# A minibinder against a bacterial YCII-related domain

A phenylalanine projects from a helix of the target, a bacterial YCII-related domain-containing protein, and the second helix of an 88-residue minibinder lies across its ring. The binder's first helix reaches further along the same target helix, while a binder loop meets a target loop nearby. All structures here are computed, and each change in binding is a model's prediction, not a measurement.

Target sequence: MKKGDKLFVRIDYKNNELETTSQDFQDHVEYLKGVAAERYFVGGGFNNATSGMIIFEAKDLEDAKLISQKDPIIERNLYTTEVYEWELLILSDF

Starting design: SLLQDVKEDMYFVVKLEGPESEEELFDEVTEYVVMYYRFKYGYLPEESERALRQAIAEYKDFIMNSLEELKEEVAAVEAAEGGEAASQ

Folding the sequences together gives this model.
């Protein structure tokens, strides 16, 4: 990772009106492991909010949105998603 | 129930991650159950997560003792899916 590189930030928001199953979560995890196998990828959930965040490489914003939309939890409307292009400006030296 | 969630999650963790030790299985199941509860409820405050981790730890011996049986179960299912019958 270098200053000036671009990553994509995906933030997901739970649809509280829909029930989720263990299979929904398993499908989501399997999809994301496939995405992560091909590129720089970090993902996690917030401890103090209902959203999760994923940071990953993609060709451009349209590609990042497409990758995100194919996630089973987004396709099934269990979560909604926002995707942002993020330019790296400040990085640790250590 | 938490026990039922632990049982379902243990099989998936072995299938997906292939833990090599009983302690690794317990650690991975713990983190997966926590992630699943965040997904299921959308929100898991710090104190609720701490309580959940403590509750999972009460099943530690059950989880750790399940590793070899789960490995056998995953292998048997994969053999059946490869077009060969796996009898129990």

Each round makes one or more swaps in the baseline, the best binder so far.

## The two helices and the adjoining loop

Round 1 is F12K. The binder's Phe12 rests on Gln26, Val29 and Glu30 of the target helix. Versus the baseline, the variant is predicted to be a much weaker binder. No reliable pose emerges, perhaps because a flexible, charged chain covers this patch poorly.

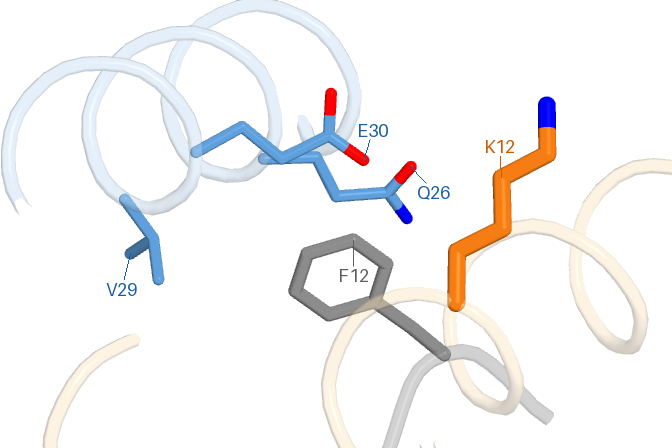
F12K laid onto the earlier pose, with the old side chain gray, the new one orange and the target's Gln26, Val29 and Glu30 blue. Each close-up shows one of several predicted models, with close polar atoms joined by dashes; some don't hold up in repeat predictions, and the text doesn't count them.

Round 2, Y43F, removes the hydroxyl from a binder loop tyrosine lying against the target's Asn48, Ala49 and Thr50. It ranks far lower for predicted binding, and its placement is uncertain. The contacts offer no explanation, since the hydroxyl has no evident hydrogen-bond partner on the target.

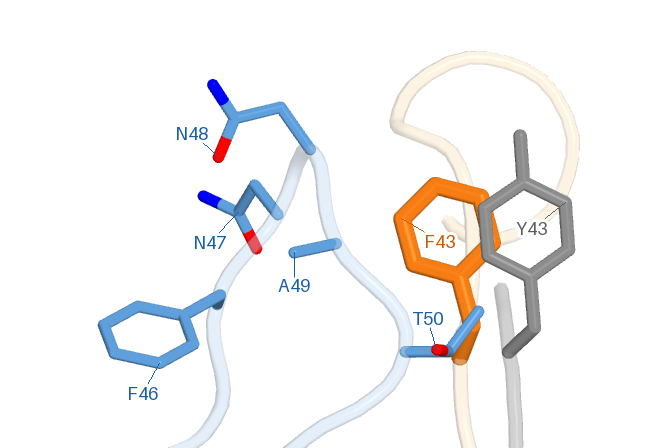
Y43F beside the target loop from Phe46 to Thr50.

Round 3 is M35D/F39M, in the second helix. Met35 leans on the target's Phe25, the projecting ring. Phe39 contacts the target's Thr20, Asp24, Phe25, Ile73 and Tyr79, with a backbone hydrogen bond to the last. The pair sharply reduces predicted binding and leaves no dependable pose. A carboxylate against Phe25 is plausibly costly, but either swap could be responsible.

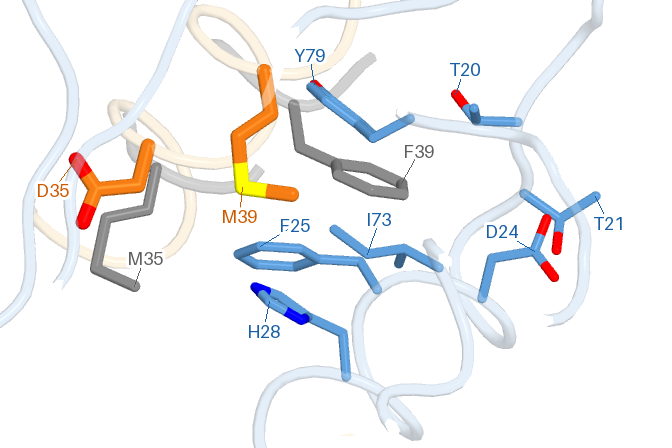
M35D/F39M laid onto the earlier pose, near the target's Asp24, Phe25, Ile73 and Tyr79.

Round 4, F39M/K40N, replaces the same ring along with Lys40, which only grazes the target's Lys14 and Thr20. This variant is expected to bind more weakly than the baseline. Its pose is again unsettled, and the two effects cannot be separated.

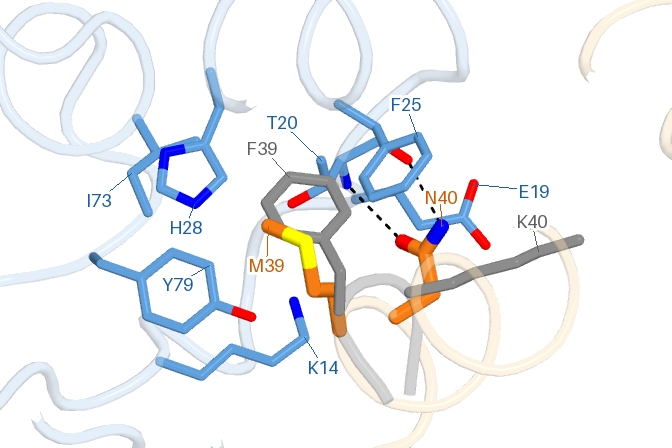
F39M/K40N with the target's Lys14, Thr20, Phe25 and Tyr79.

Round 5, F12Y/F39L, changes both the ring over the target's Val29 and the ring beside its Tyr79. Predicted binding ranks far below the baseline's, with no trustworthy pose. Both swaps look conservative, but together they may disturb the seating of both helices.

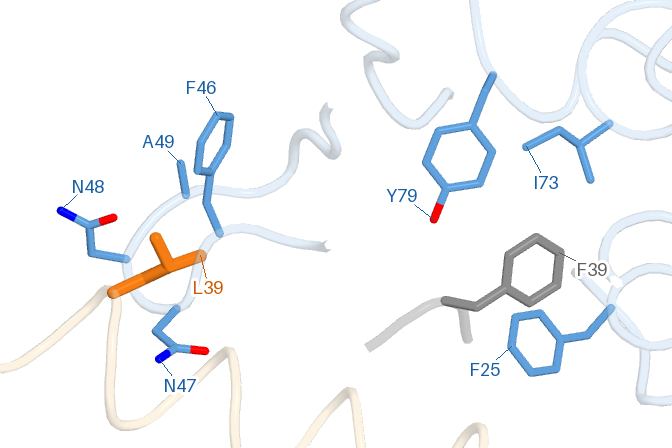
F39L laid onto the earlier pose, with the target's Phe25, Ile73 and Tyr79.

Round 6 is E17P/G42V. Glu17 forms a salt bridge with the target's Lys33, and Gly42, in the binder loop, skims the target's Lys14, Ala49, Thr50, Ser51 and Tyr79. The swaps cut predicted binding heavily, and the complex is poorly defined. Proline removes the charge and can strain a helix, while valine may crowd the turn.

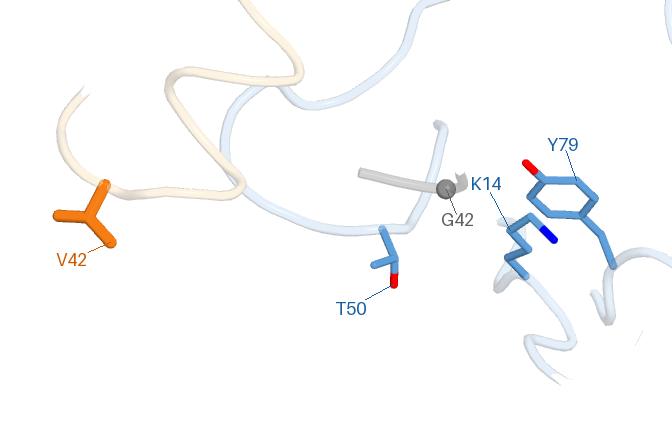
G42V laid onto the earlier pose, near the target's Lys14, Thr50 and Tyr79.

Round 7, F39L/Y41W, alters the ring between the target's Phe25 and Tyr79, plus a tyrosine that just brushes the target's Lys14. The variant is modelled as a far weaker binder, without a credible pose. Leucine may fit badly or tryptophan may be too bulky; neither is tested alone.

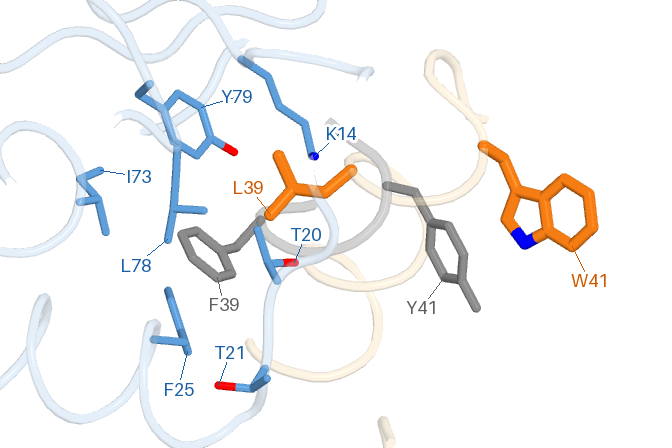
F39L/Y41W laid onto the earlier pose, with the target's Lys14, Phe25 and Tyr79.

## The first helix

Round 8, E8D, shortens an acidic side chain that scarcely reaches the target's Ser22. It ranks higher for predicted binding and becomes the baseline. Asp8 makes a backbone hydrogen bond with the target's Gln26, so the shorter residue may let this part of the helix settle more snugly.

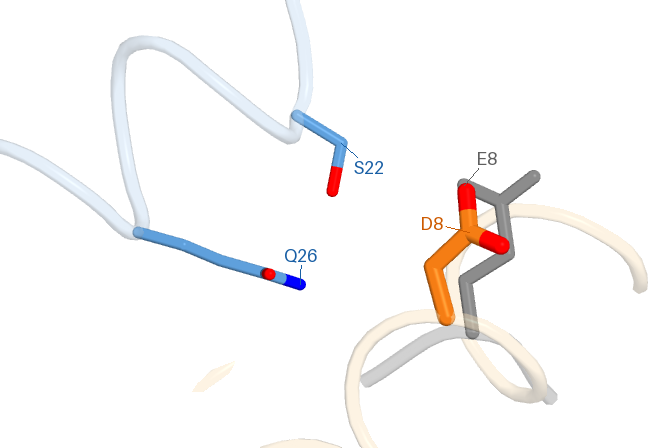
E8D next to the target's Ser22 and Gln26.

Round 9 is D9M/K15R. Asp9 makes only glancing contact with the target's Phe25 and Gln26, as does Lys15 with its Glu30. Together the swaps boost predicted binding, and both are carried forward. Met9 packs against Phe25 and Gln26, Arg15 forms a salt bridge with Glu30, and Asp8 gains a hydrogen bond to Ser22. Nonpolar cover for the ring and a better-placed positive charge could both contribute.

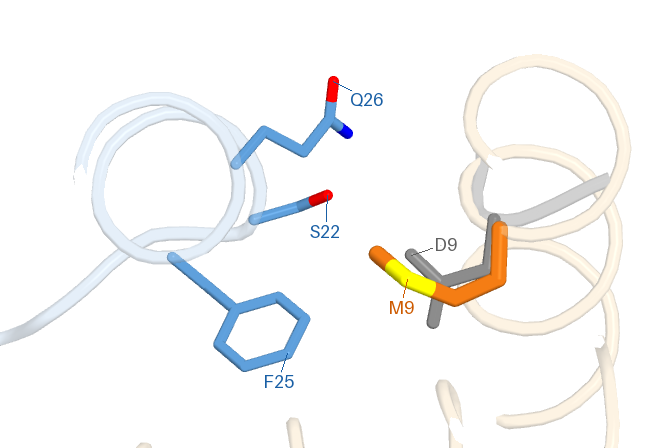
D9M with the target's Ser22, Phe25 and Gln26.

Round 10, M9F, puts a ring in place of the methionine lying on the target's Phe25 and Gln26. The variant is predicted to bind about as well as the baseline, so Met9 stays. Phe9 keeps those contacts and reaches Ser22, but the binder's Tyr32 loses its packing on Phe25, which may cancel any gain.

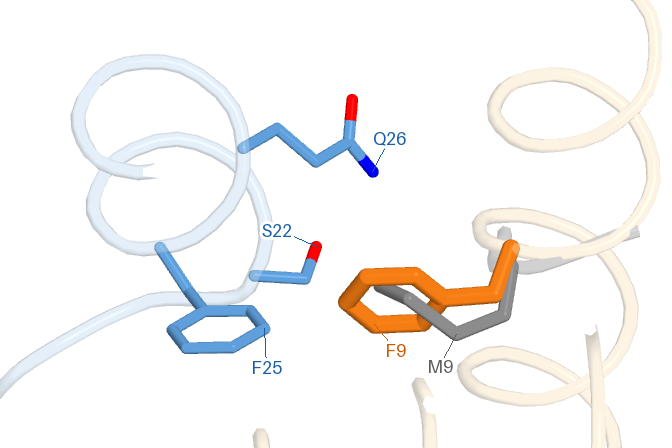
M9F against the target's Ser22, Phe25 and Gln26.

## The rim and the end of the second helix

Round 11 is L16D/K40N. Leu16 lies along the target's Lys33, and in this baseline Lys40 has a backbone hydrogen bond with the target's Lys14. The pair ranks lower for predicted binding. Asp16 makes a backbone hydrogen bond with Lys33 but sits close to the target's Glu30, while Asn40 hydrogen bonds to Thr20. Lost packing and repulsion between the acids are likely costs, though Asn40 may share the blame.

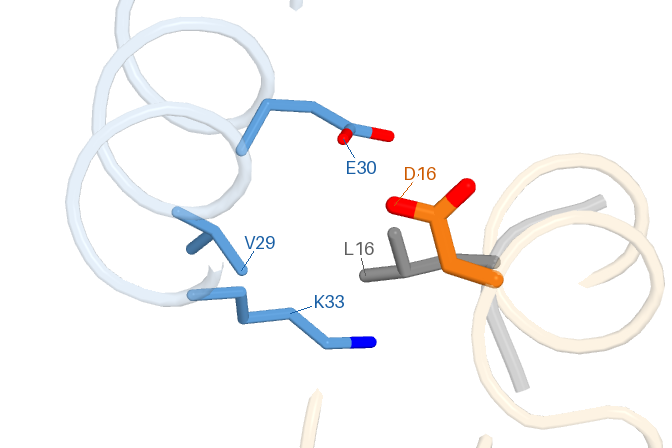
L16D near the target's Val29, Glu30 and Lys33.

Round 12, Y41D, replaces the tyrosine at the fringe of the target's Lys14. It leaves predicted binding essentially as it was and is not kept. Asp41 hardly touches the lysine either, so the opposite charges apparently remain too loosely associated to help.

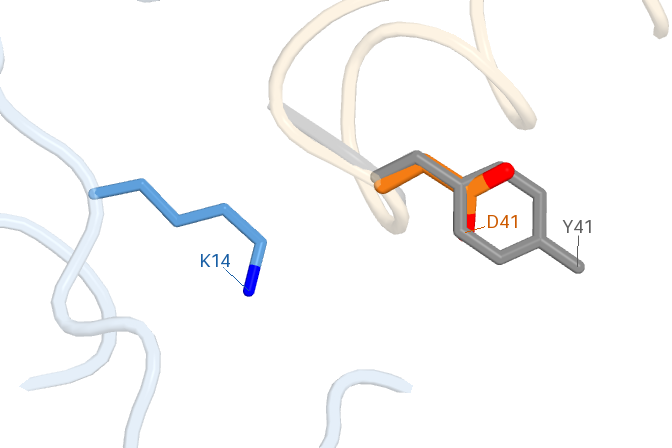
Y41D beside the target's Lys14.

Round 13 tries Y43F on the current baseline, where Tyr43 still rests on the target's Asn48, Ala49 and Thr50. The variant is expected to be about as good a binder, and tyrosine stays. Phe43 preserves the same packing, so the hydroxyl looks dispensable here. The contrast with round 2 may mean that a better-anchored first helix makes the complex more tolerant.

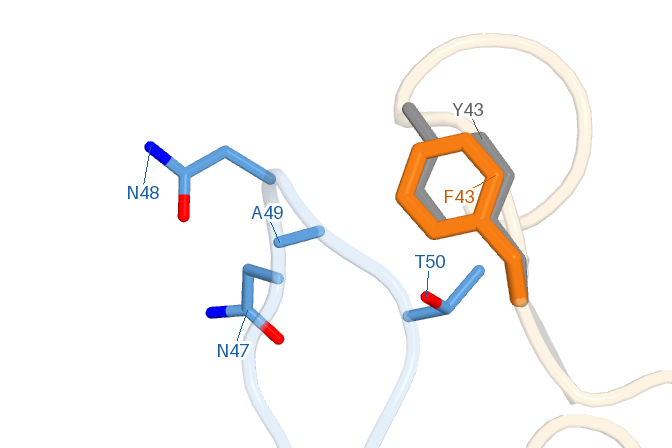
Y43F against the target loop from Asn47 to Thr50.

Round 14, Y43Q, takes the ring off that same target loop altogether. It ranks about level for predicted binding, and the baseline is unchanged. Gln43 packs only on the target's Thr50, suggesting that the contacts with Asn48 and Ala49 add little in this background.

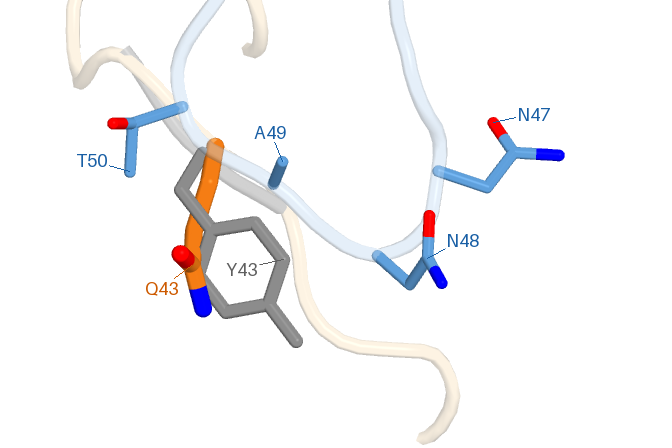
Y43Q with the target's Asn47, Asn48, Ala49 and Thr50.

Round 15 is F39I, replacing the ring that spans the target's Thr20, Asp24, Phe25, Ile73 and Tyr79. The swap improves predicted binding and joins the baseline. Ile39 packs only on Phe25 and Tyr79, keeping the backbone hydrogen bond to the latter. A compact, beta-branched side chain may fit better between these rings. Methionine and leucine came with other swaps and on the starting design, so they offer no clean comparison.

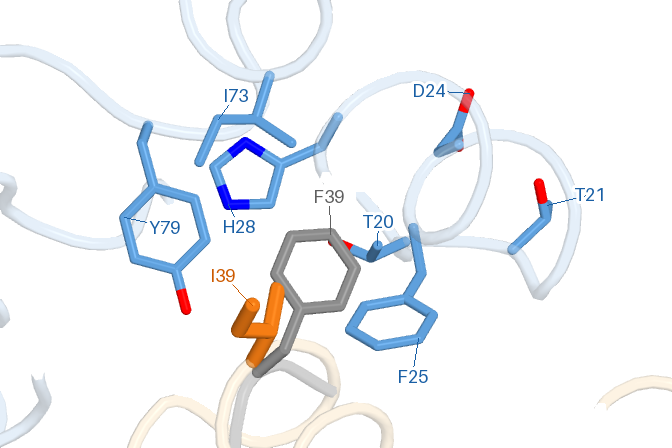
F39I among the target's Thr20, Asp24, Phe25, Ile73 and Tyr79.

## Along the target helix

Round 16, F12H, changes the ring covering the target's Gln26, Val29 and Glu30. The variant is predicted to be far weaker than the baseline. His12 packs only on Gln26, although the binder's Leu16 picks up Glu30. The smaller, more polar ring probably leaves Val29 poorly covered.

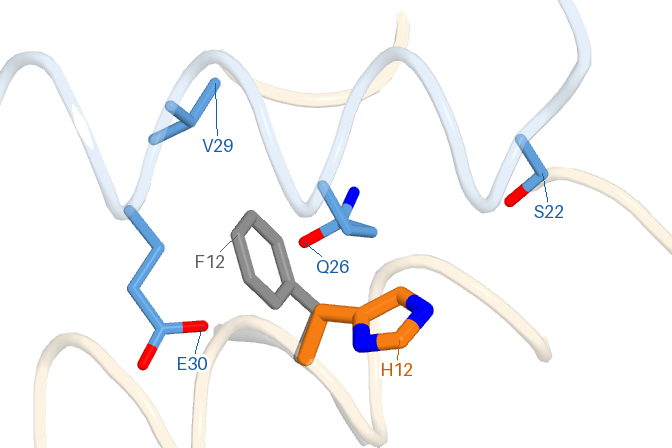
F12H with the target's Ser22, Gln26, Val29 and Glu30.

Round 17, F12Y/E17F, alters that ring and the glutamate paired with the target's Lys33. It ranks lower for predicted binding. Tyr12 packs on Gln26 and Glu30 and hydrogen bonds to the latter but leaves Val29, while Phe17 merely grazes Lys33. Elsewhere in the binder, Asp8 gains packing on Ser22, but Arg15 loses its salt bridge to Glu30, Leu16 its packing on Lys33, and Tyr32 its packing on Val29. The losses seem to outweigh the gains, though they cannot be assigned to one swap.

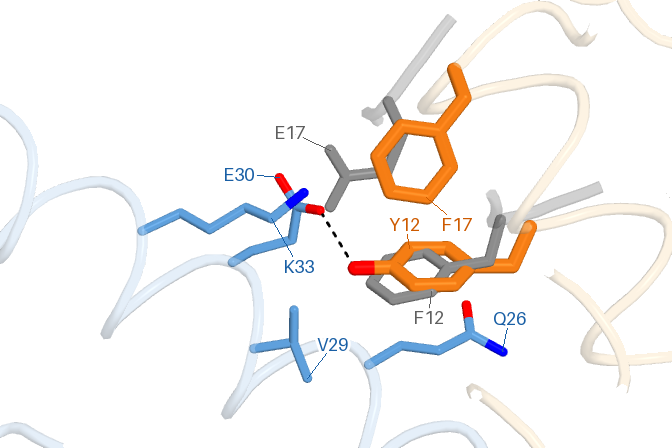
F12Y/E17F along the target's Gln26, Val29, Glu30 and Lys33.

Round 18, M9H, replaces the methionine now resting on the target's Phe25. It greatly reduces predicted binding. The binder shifts to a different pose, and His9 finds no steady contact with the target. Since methionine and phenylalanine both serve here, histidine's polarity is a likelier problem than its ring shape.

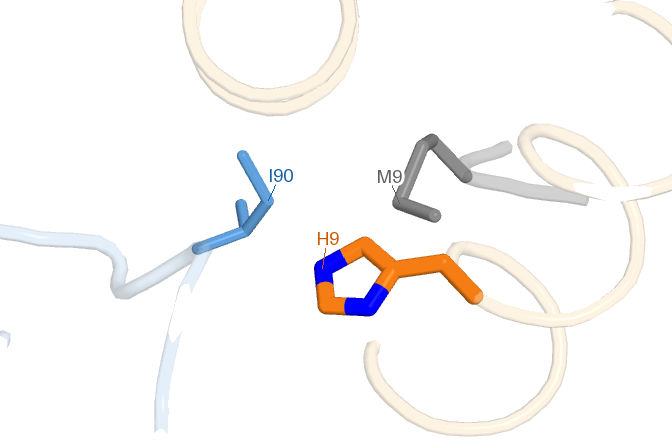
M9H with the old binder laid onto the new pose, showing the target's Ile90.

## The whole interface

The best design is the round 15 baseline, carrying E8D/D9M/K15R/F39I. It ranks far above the starting design for predicted binding, and its interface is modelled with confidence.

Final design: SLLQDVKDMMYFVVRLEGPESEEELFDEVTEYVVMYYRIKYGYLPEESERALRQAIAEYKDFIMNSLEELKEEVAAVEAAEGGEAASQ

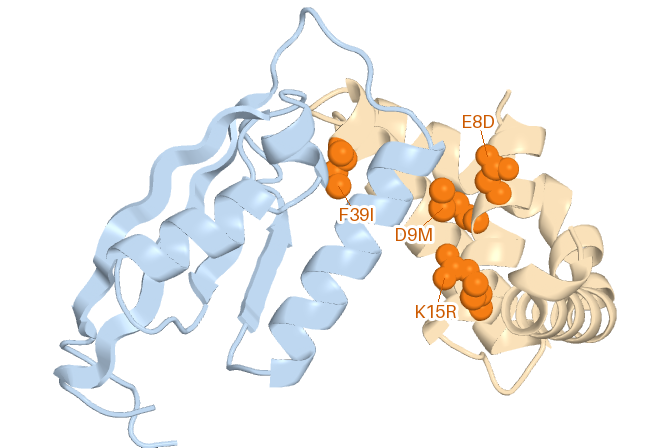
The final complex, with the target pale blue, the binder pale orange and the side chains that differ from the start as orange spheres.

The predictions favor a nonpolar cradle around the target's Phe25, built from the binder's Met9, Tyr32, Met35, Tyr36 and Ile39, although the two tyrosines were never varied. Position 9 takes methionine or phenylalanine, and position 39 prefers isoleucine to phenylalanine against the target's Tyr79. Position 12 does best as phenylalanine, covering the target's Val29.

Around that core, the favored design matches the target's polar groups: Asp8 with Ser22, Arg15 with Glu30, Glu17 with Lys33, and the untested Arg38 with Asn47. Leu16 adds packing along Lys33. Binder positions 41 and 43 appear tolerant once the first helix is improved.

The clearest things to avoid, by these predictions, are histidine at binder position 9 and histidine or lysine at 12. On the weaker evidence of paired swaps, also be wary of tyrosine at 12, an acid at 16 or 35, and losing the acid at 17.